Substitutions in a minibinder against a tail terminator

An exposed leucine on a helix lies at the middle of this site on the tail terminator of Alkalilimnicola ehrlichii, with glutamates, a strand and a short loop nearby. The binder is a helical protein of 72 residues. All structures and binding effects here, however plausible, are computed rather than measured.

Target sequence: MHARAKIREAVAERLLLVQRVAGNVYETRLHALEGRELPGLTVATGNERSEQYTDDRDMRRELQVQVAVHVRGAHDFDREADSIAAEVESVLMTEPTLGGRLANFYLSETQPDYSGEGERRVGRLAMTFMATYYTYEDAPESIIPTEHEAD

Starting binder sequence: NNSSESDQEILEKIRDALVKGDSEKALELLLELAKKHGMSKEEVRKLFRIGFKAVQAKNDDVVEILEEILNQ

The binder's second and third helices lie across that leucine, the target's Leu16. Every substitution is in the binder, and each variant is compared with the reference, the best design so far.

Does changing leucine 27 to tryptophan and phenylalanine 48 to leucine favour binding or disfavour it? It is predicted to disfavour it strongly. In the reference, Leu27 rests against the target's Glu13, Leu16 and Leu17, and Phe48 also covers Leu16. The variant has no reliable placement. Tryptophan may crowd the target helix while leucine leaves a gap, but their effects cannot be separated.

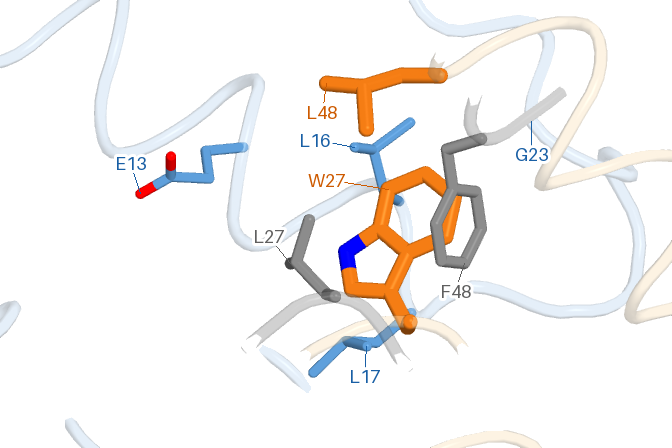
Leucine 27 to tryptophan and phenylalanine 48 to leucine, overlaid on the reference pose, with old side chains gray, new ones orange and target residues, including Leu16 and Leu17, blue. Here and below, any dashes link polar atoms that lie close in one sampled model; the discussion ignores those that don't recur across predictions.

Suppose I change glutamine 56 to tyrosine: what happens to binding? Predicted binding falls steeply. Gln56, on the third helix, only grazes the target's Ala22, yet the variant cannot be positioned with confidence. So slight a contact does not explain the loss.

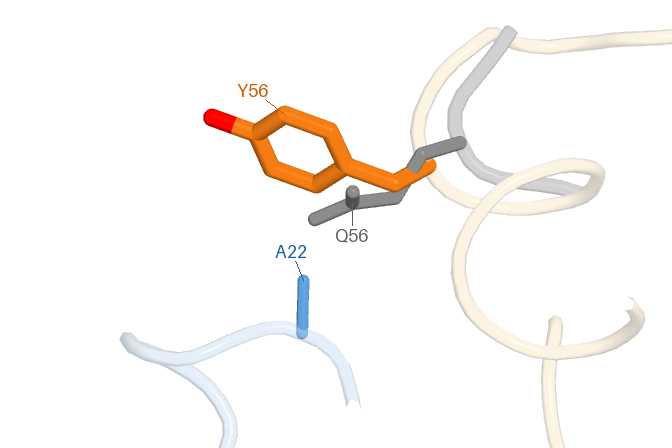
Glutamine 56 to tyrosine, beside the target's Ala22.

Would one expect arginine 45 to glutamate to weaken binding? Yes, far weaker binding is expected. Arg45 reaches from the third helix across the target's Ala12 and Leu16 to form a salt bridge with Glu27. The variant finds no convincing pose, plausibly because two negative charges would now face each other.

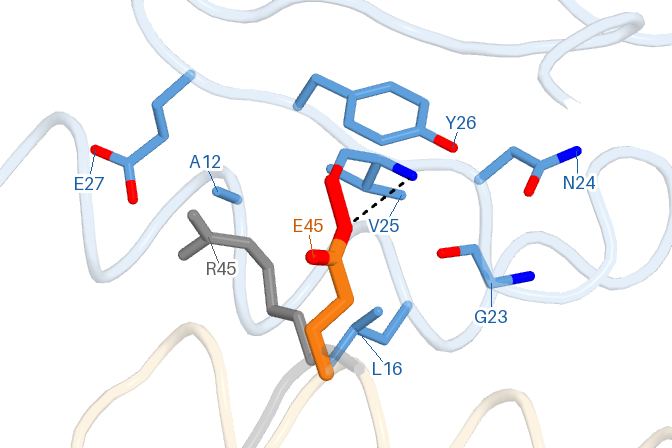
Arginine 45 to glutamate, with the target's Ala12, Leu16 and Glu27.

Does arginine 45 to methionine help binding or hinder it? It hinders modelled binding severely, leaving the binder's placement uncertain. Methionine could mimic the greasy stem of arginine against the target's Leu16 but cannot pair with Glu27, which suggests that packing alone is insufficient here.

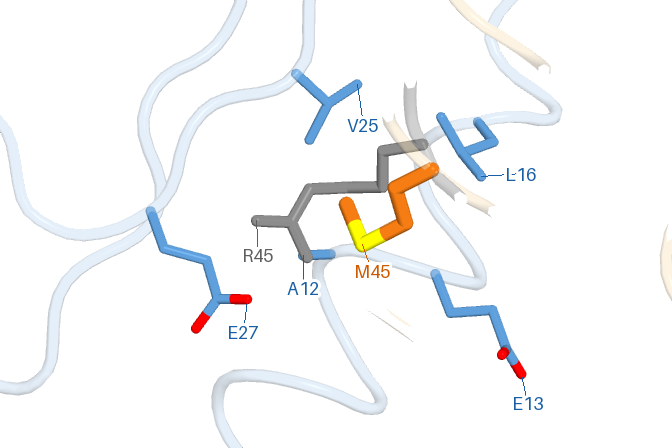
Arginine 45 to methionine, near the target's Leu16 and Glu27.

What happens if I change leucine 27 to phenylalanine and leucine 31 to lysine? Computed binding drops sharply. Both leucines sit on the second helix and touch the target's Glu13. Lysine could in principle pair with that glutamate, but no dependable complex emerges. The rigid ring may fit poorly, or the lysine may disrupt nonpolar packing.

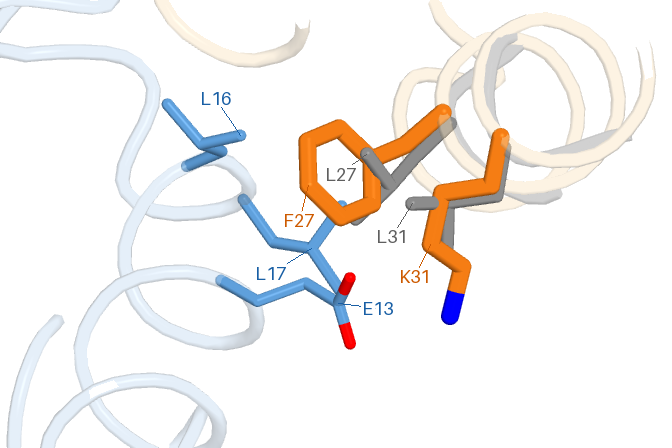
Leucine 27 to phenylalanine and leucine 31 to lysine, overlaid on the reference pose by the target's Glu13, Leu16 and Leu17.

Should serine 23 to aspartate with phenylalanine 48 to arginine bind less well than the reference? Yes, much poorer binding is predicted. Ser23 hydrogen-bonds to the target's Gln19 and Phe48 lies on its Leu16, whereas the variant has no trustworthy pose. A charge pressed against leucine is a likely cost, though the aspartate may contribute.

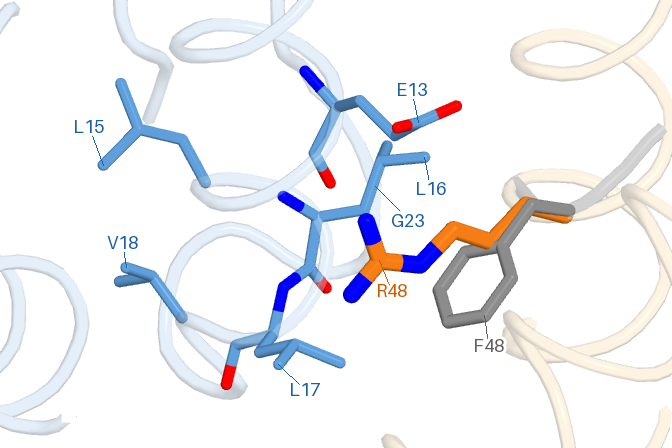
Phenylalanine 48 to arginine, overlaid on the reference pose near the target's Leu16 and Leu17.

Is arginine 49 to histidine favourable or unfavourable for binding? Very unfavourable, by prediction. Arg49 stretches along Gly23 and Asn24 in the target's loop. The shorter histidine may be unable to follow that surface, although the variant's geometry is too uncertain to tell.

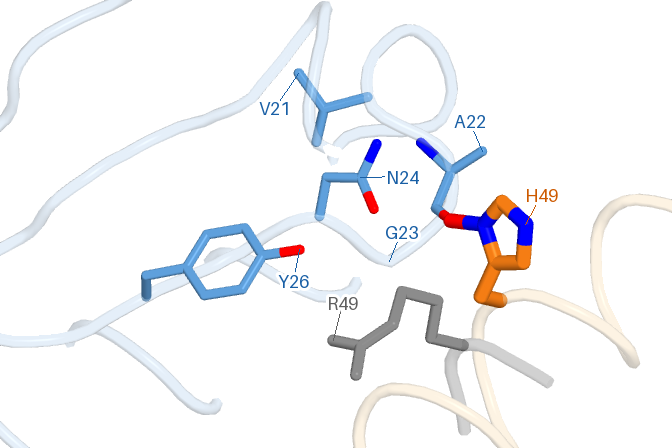
Arginine 49 to histidine, with the target's Gly23, Asn24 and Tyr26.

If I change glutamate 24 to methionine, how does binding respond? Modelled binding decreases greatly. Glu24 forms a salt bridge with the target's Arg14 and leans on Leu17. Methionine cannot keep the charge pair, which may be why no clear binding mode appears.

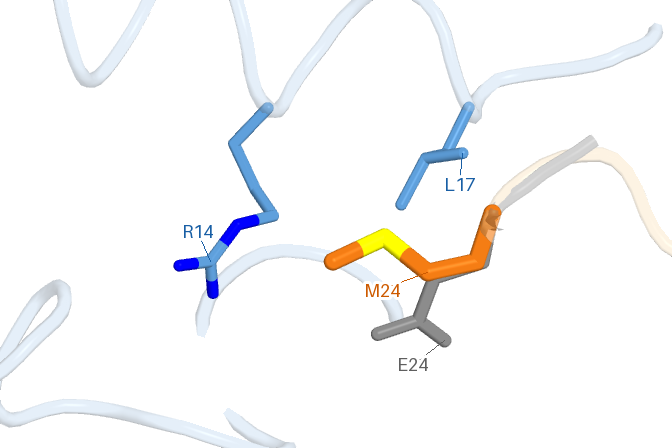
Glutamate 24 to methionine, beside the target's Arg14 and Leu17.

Would one anticipate weaker binding from leucine 31 to alanine with arginine 49 to tyrosine? Yes, a large loss is predicted, so the starting design remains the reference. Alanine shortens the side chain that meets the target's Glu13, and tyrosine puts a stiff ring where arginine follows Gly23 and Asn24. Either could account for the lack of a settled pose.

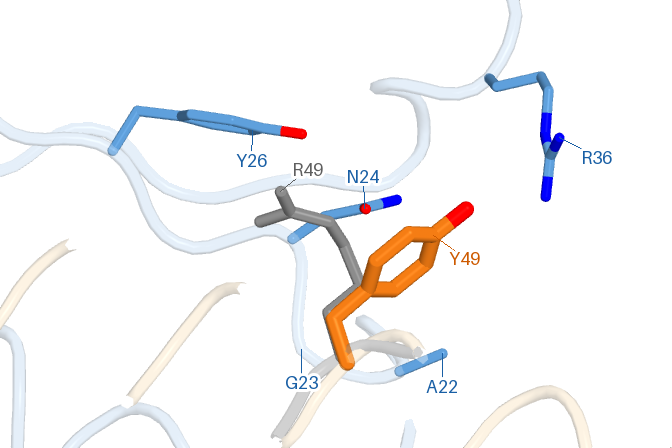
Arginine 49 to tyrosine, overlaid on the reference pose by the target's Gly23, Asn24 and Tyr26.

Do lysine 41 to serine and lysine 53 to histidine together favour binding or disfavour it? They strongly favour predicted binding, and this variant becomes the reference. Ser41 keeps the contact with the target's Glu9 and replaces a salt bridge to Glu13 with a hydrogen bond. His53 still touches the target's Ala22, and bonds to its backbone instead of to Asn24. Elsewhere, Arg45 gains contact with the target's Val25, while Leu27 loses Glu13 and Phe52 loses Gln19. The third helix may sit more comfortably, but neither substitution can be credited alone.

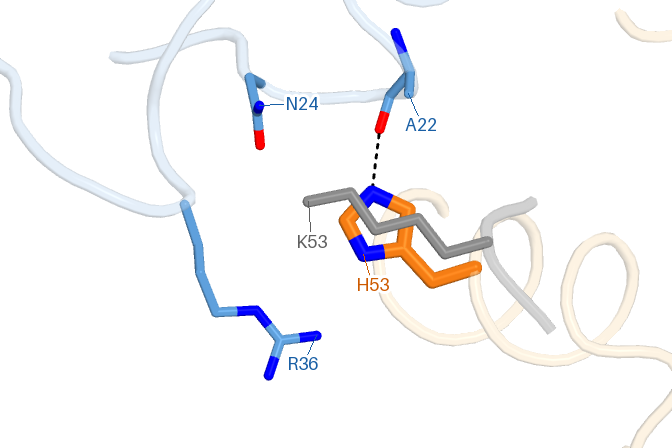
Lysine 53 to histidine, with the target's Ala22, Asn24 and Arg36.

Suppose I introduce phenylalanine 48 to tyrosine and histidine 53 to alanine: what follows? Predicted binding stays about level, and the reference is kept. Tyr48 covers the target's Leu16 as phenylalanine does, while Ala53 gives up the contacts with Ala22. Either ring may serve and the histidine may be dispensable, unless opposing effects cancel.

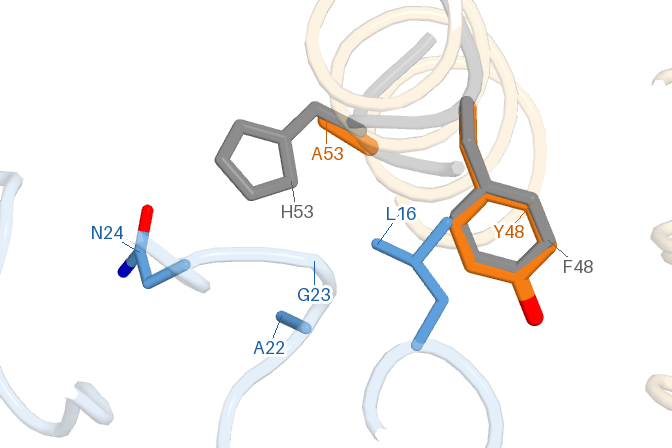
Phenylalanine 48 to tyrosine and histidine 53 to alanine, near the target's Leu16 and Ala22.

Is arginine 45 to glutamine likely to bind less well than the reference? Yes, weaker binding is expected. Gln45 still touches the target's Leu16 and hydrogen-bonds to Glu27, but loses the salt bridge, the packing against Ala12 and Val25, and a bond to the Val25 backbone. Arg49 picks up the target's Tyr26, apparently too little to replace the reach and charge of Arg45.

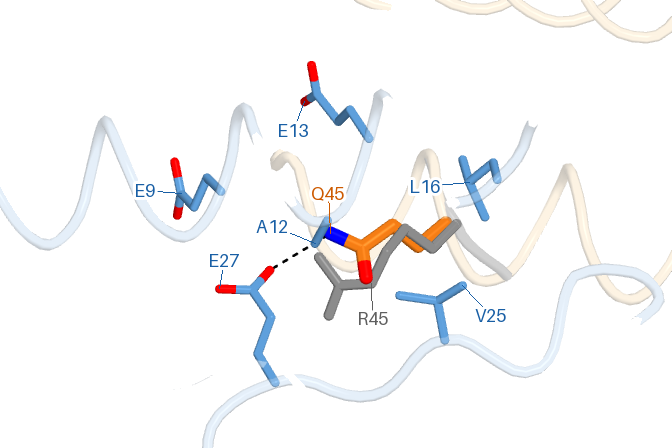
Arginine 45 to glutamine, with the target's Ala12, Leu16, Val25 and Glu27.

Does glutamate 24 to aspartate with leucine 27 to lysine help binding or hurt it? It badly hurts computed binding, and no credible pose remains. Aspartate keeps the charge but may fall short of the target's Arg14, while lysine brings a charge to where Leu27 meets the target's Leu17. Either or both may be responsible.

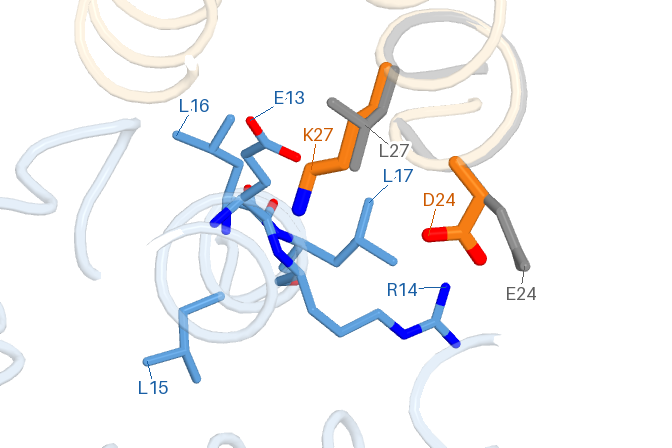
Glutamate 24 to aspartate and leucine 27 to lysine, overlaid on the reference pose near the target's Arg14 and Leu17.

What happens to binding if I change serine 23 to leucine? Predicted binding increases, and the substitution is carried forward. At the start of the second helix, a hydrogen bond to the target's Gln19 gives way to packing against both Leu17 and Gln19, although His53 no longer packs against the target's Ala22. Covering nonpolar surface is probably worth more here than a bond that water can replace.

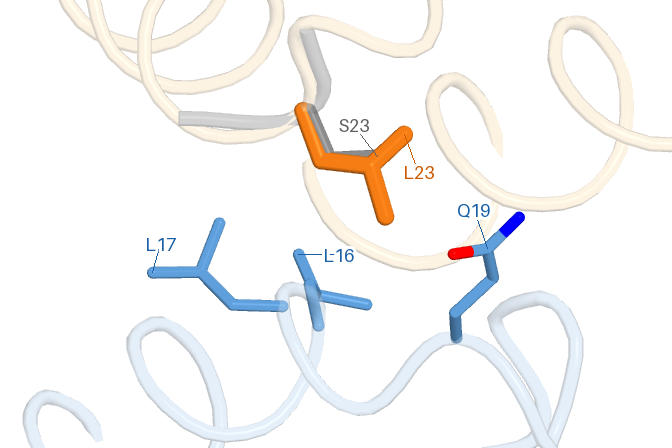
Serine 23 to leucine, beside the target's Leu16, Leu17 and Gln19.

Would one expect arginine 49 to serine with phenylalanine 52 to threonine to weaken binding? Yes, the predicted loss is large. Ser49 touches the target's Gly23 and hydrogen-bonds to Asn24 instead of lying against it. Thr52 keeps the target's Ala22 but loses Gln19, which Phe52 reaches in the current reference. Leu27 gains the target's Leu16, and Ser41 loses its bond to Glu13. The two small side chains probably cover the loop too thinly.

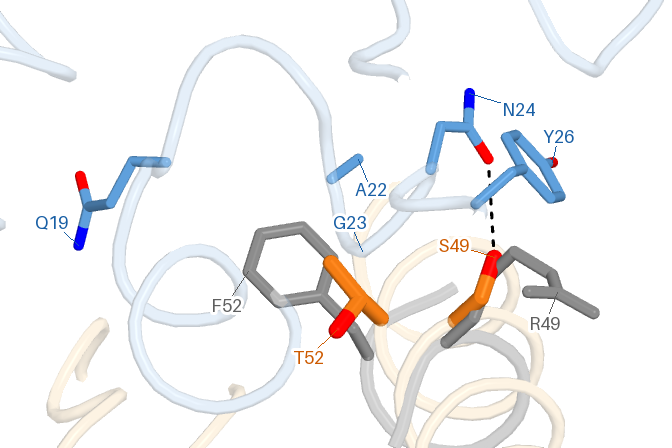
Arginine 49 to serine and phenylalanine 52 to threonine, with the target's Gln19, Ala22, Gly23 and Asn24.

Do leucine 29 to phenylalanine and histidine 53 to lysine favour binding or disfavour it? They favour modelled binding, and both are kept. The restored Lys53 trades a bond to the target's Ala22 backbone for hydrogen bonds to Asn24 and the Arg36 backbone. Position 29 makes no lasting target contact with either side chain. The lysine's reach is a plausible explanation, but Phe29 could act through the binder's own fold.

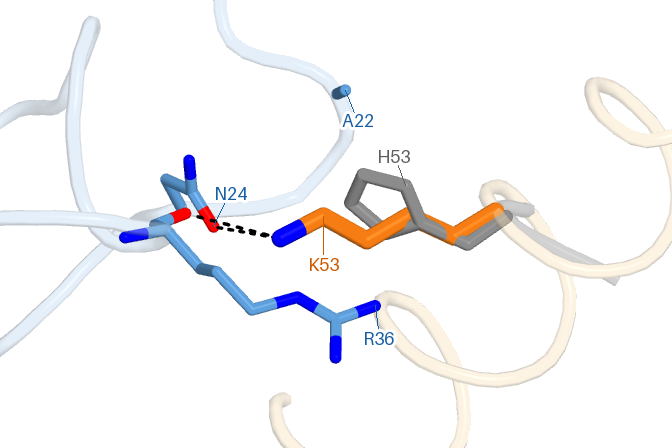
Histidine 53 to lysine, near the target's Ala22, Asn24 and Arg36.

This last variant is the best overall, with a confidently modelled interface and far better predicted binding than the start. It carries serine 23 to leucine, leucine 29 to phenylalanine and lysine 41 to serine.

Final binder sequence: NNSSESDQEILEKIRDALVKGDLEKALEFLLELAKKHGMSSEEVRKLFRIGFKAVQAKNDDVVEILEEILNQ

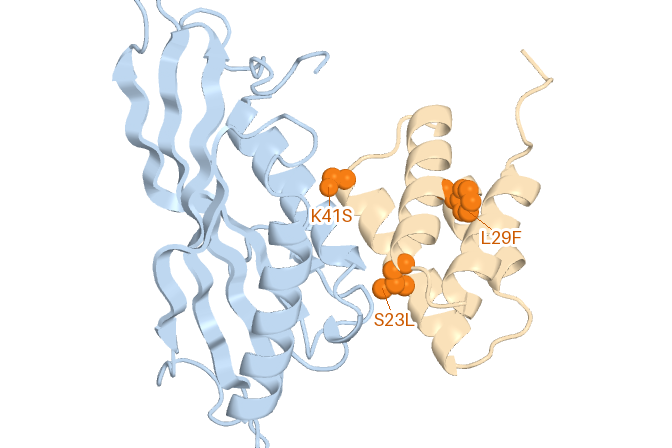
The final complex, with the target pale blue, the binder pale orange and side chains that differ from the start as orange spheres.

What does this target want from a binder? The predictions favour nonpolar cover for its Leu16 and Leu17, from leucines at binder positions 23 and 27 and an aromatic ring at 48, with Leu31 alongside. Salt bridges flank that patch, from Glu24 to the target's Arg14 and from Arg45 to its Glu27. Over the target's loop they favour the large side chains of Arg49 and Phe52. Ser41, Phe29 and Lys53 belong to improving pairs, so their individual worth is uncertain.

The predictions disfavour glutamate, methionine or glutamine at binder position 45, methionine at 24, histidine at 49 and tyrosine at 56. Paired substitutions also caution, less directly, against bulky rings at 27, charges facing the target's leucines, and small side chains over its loop.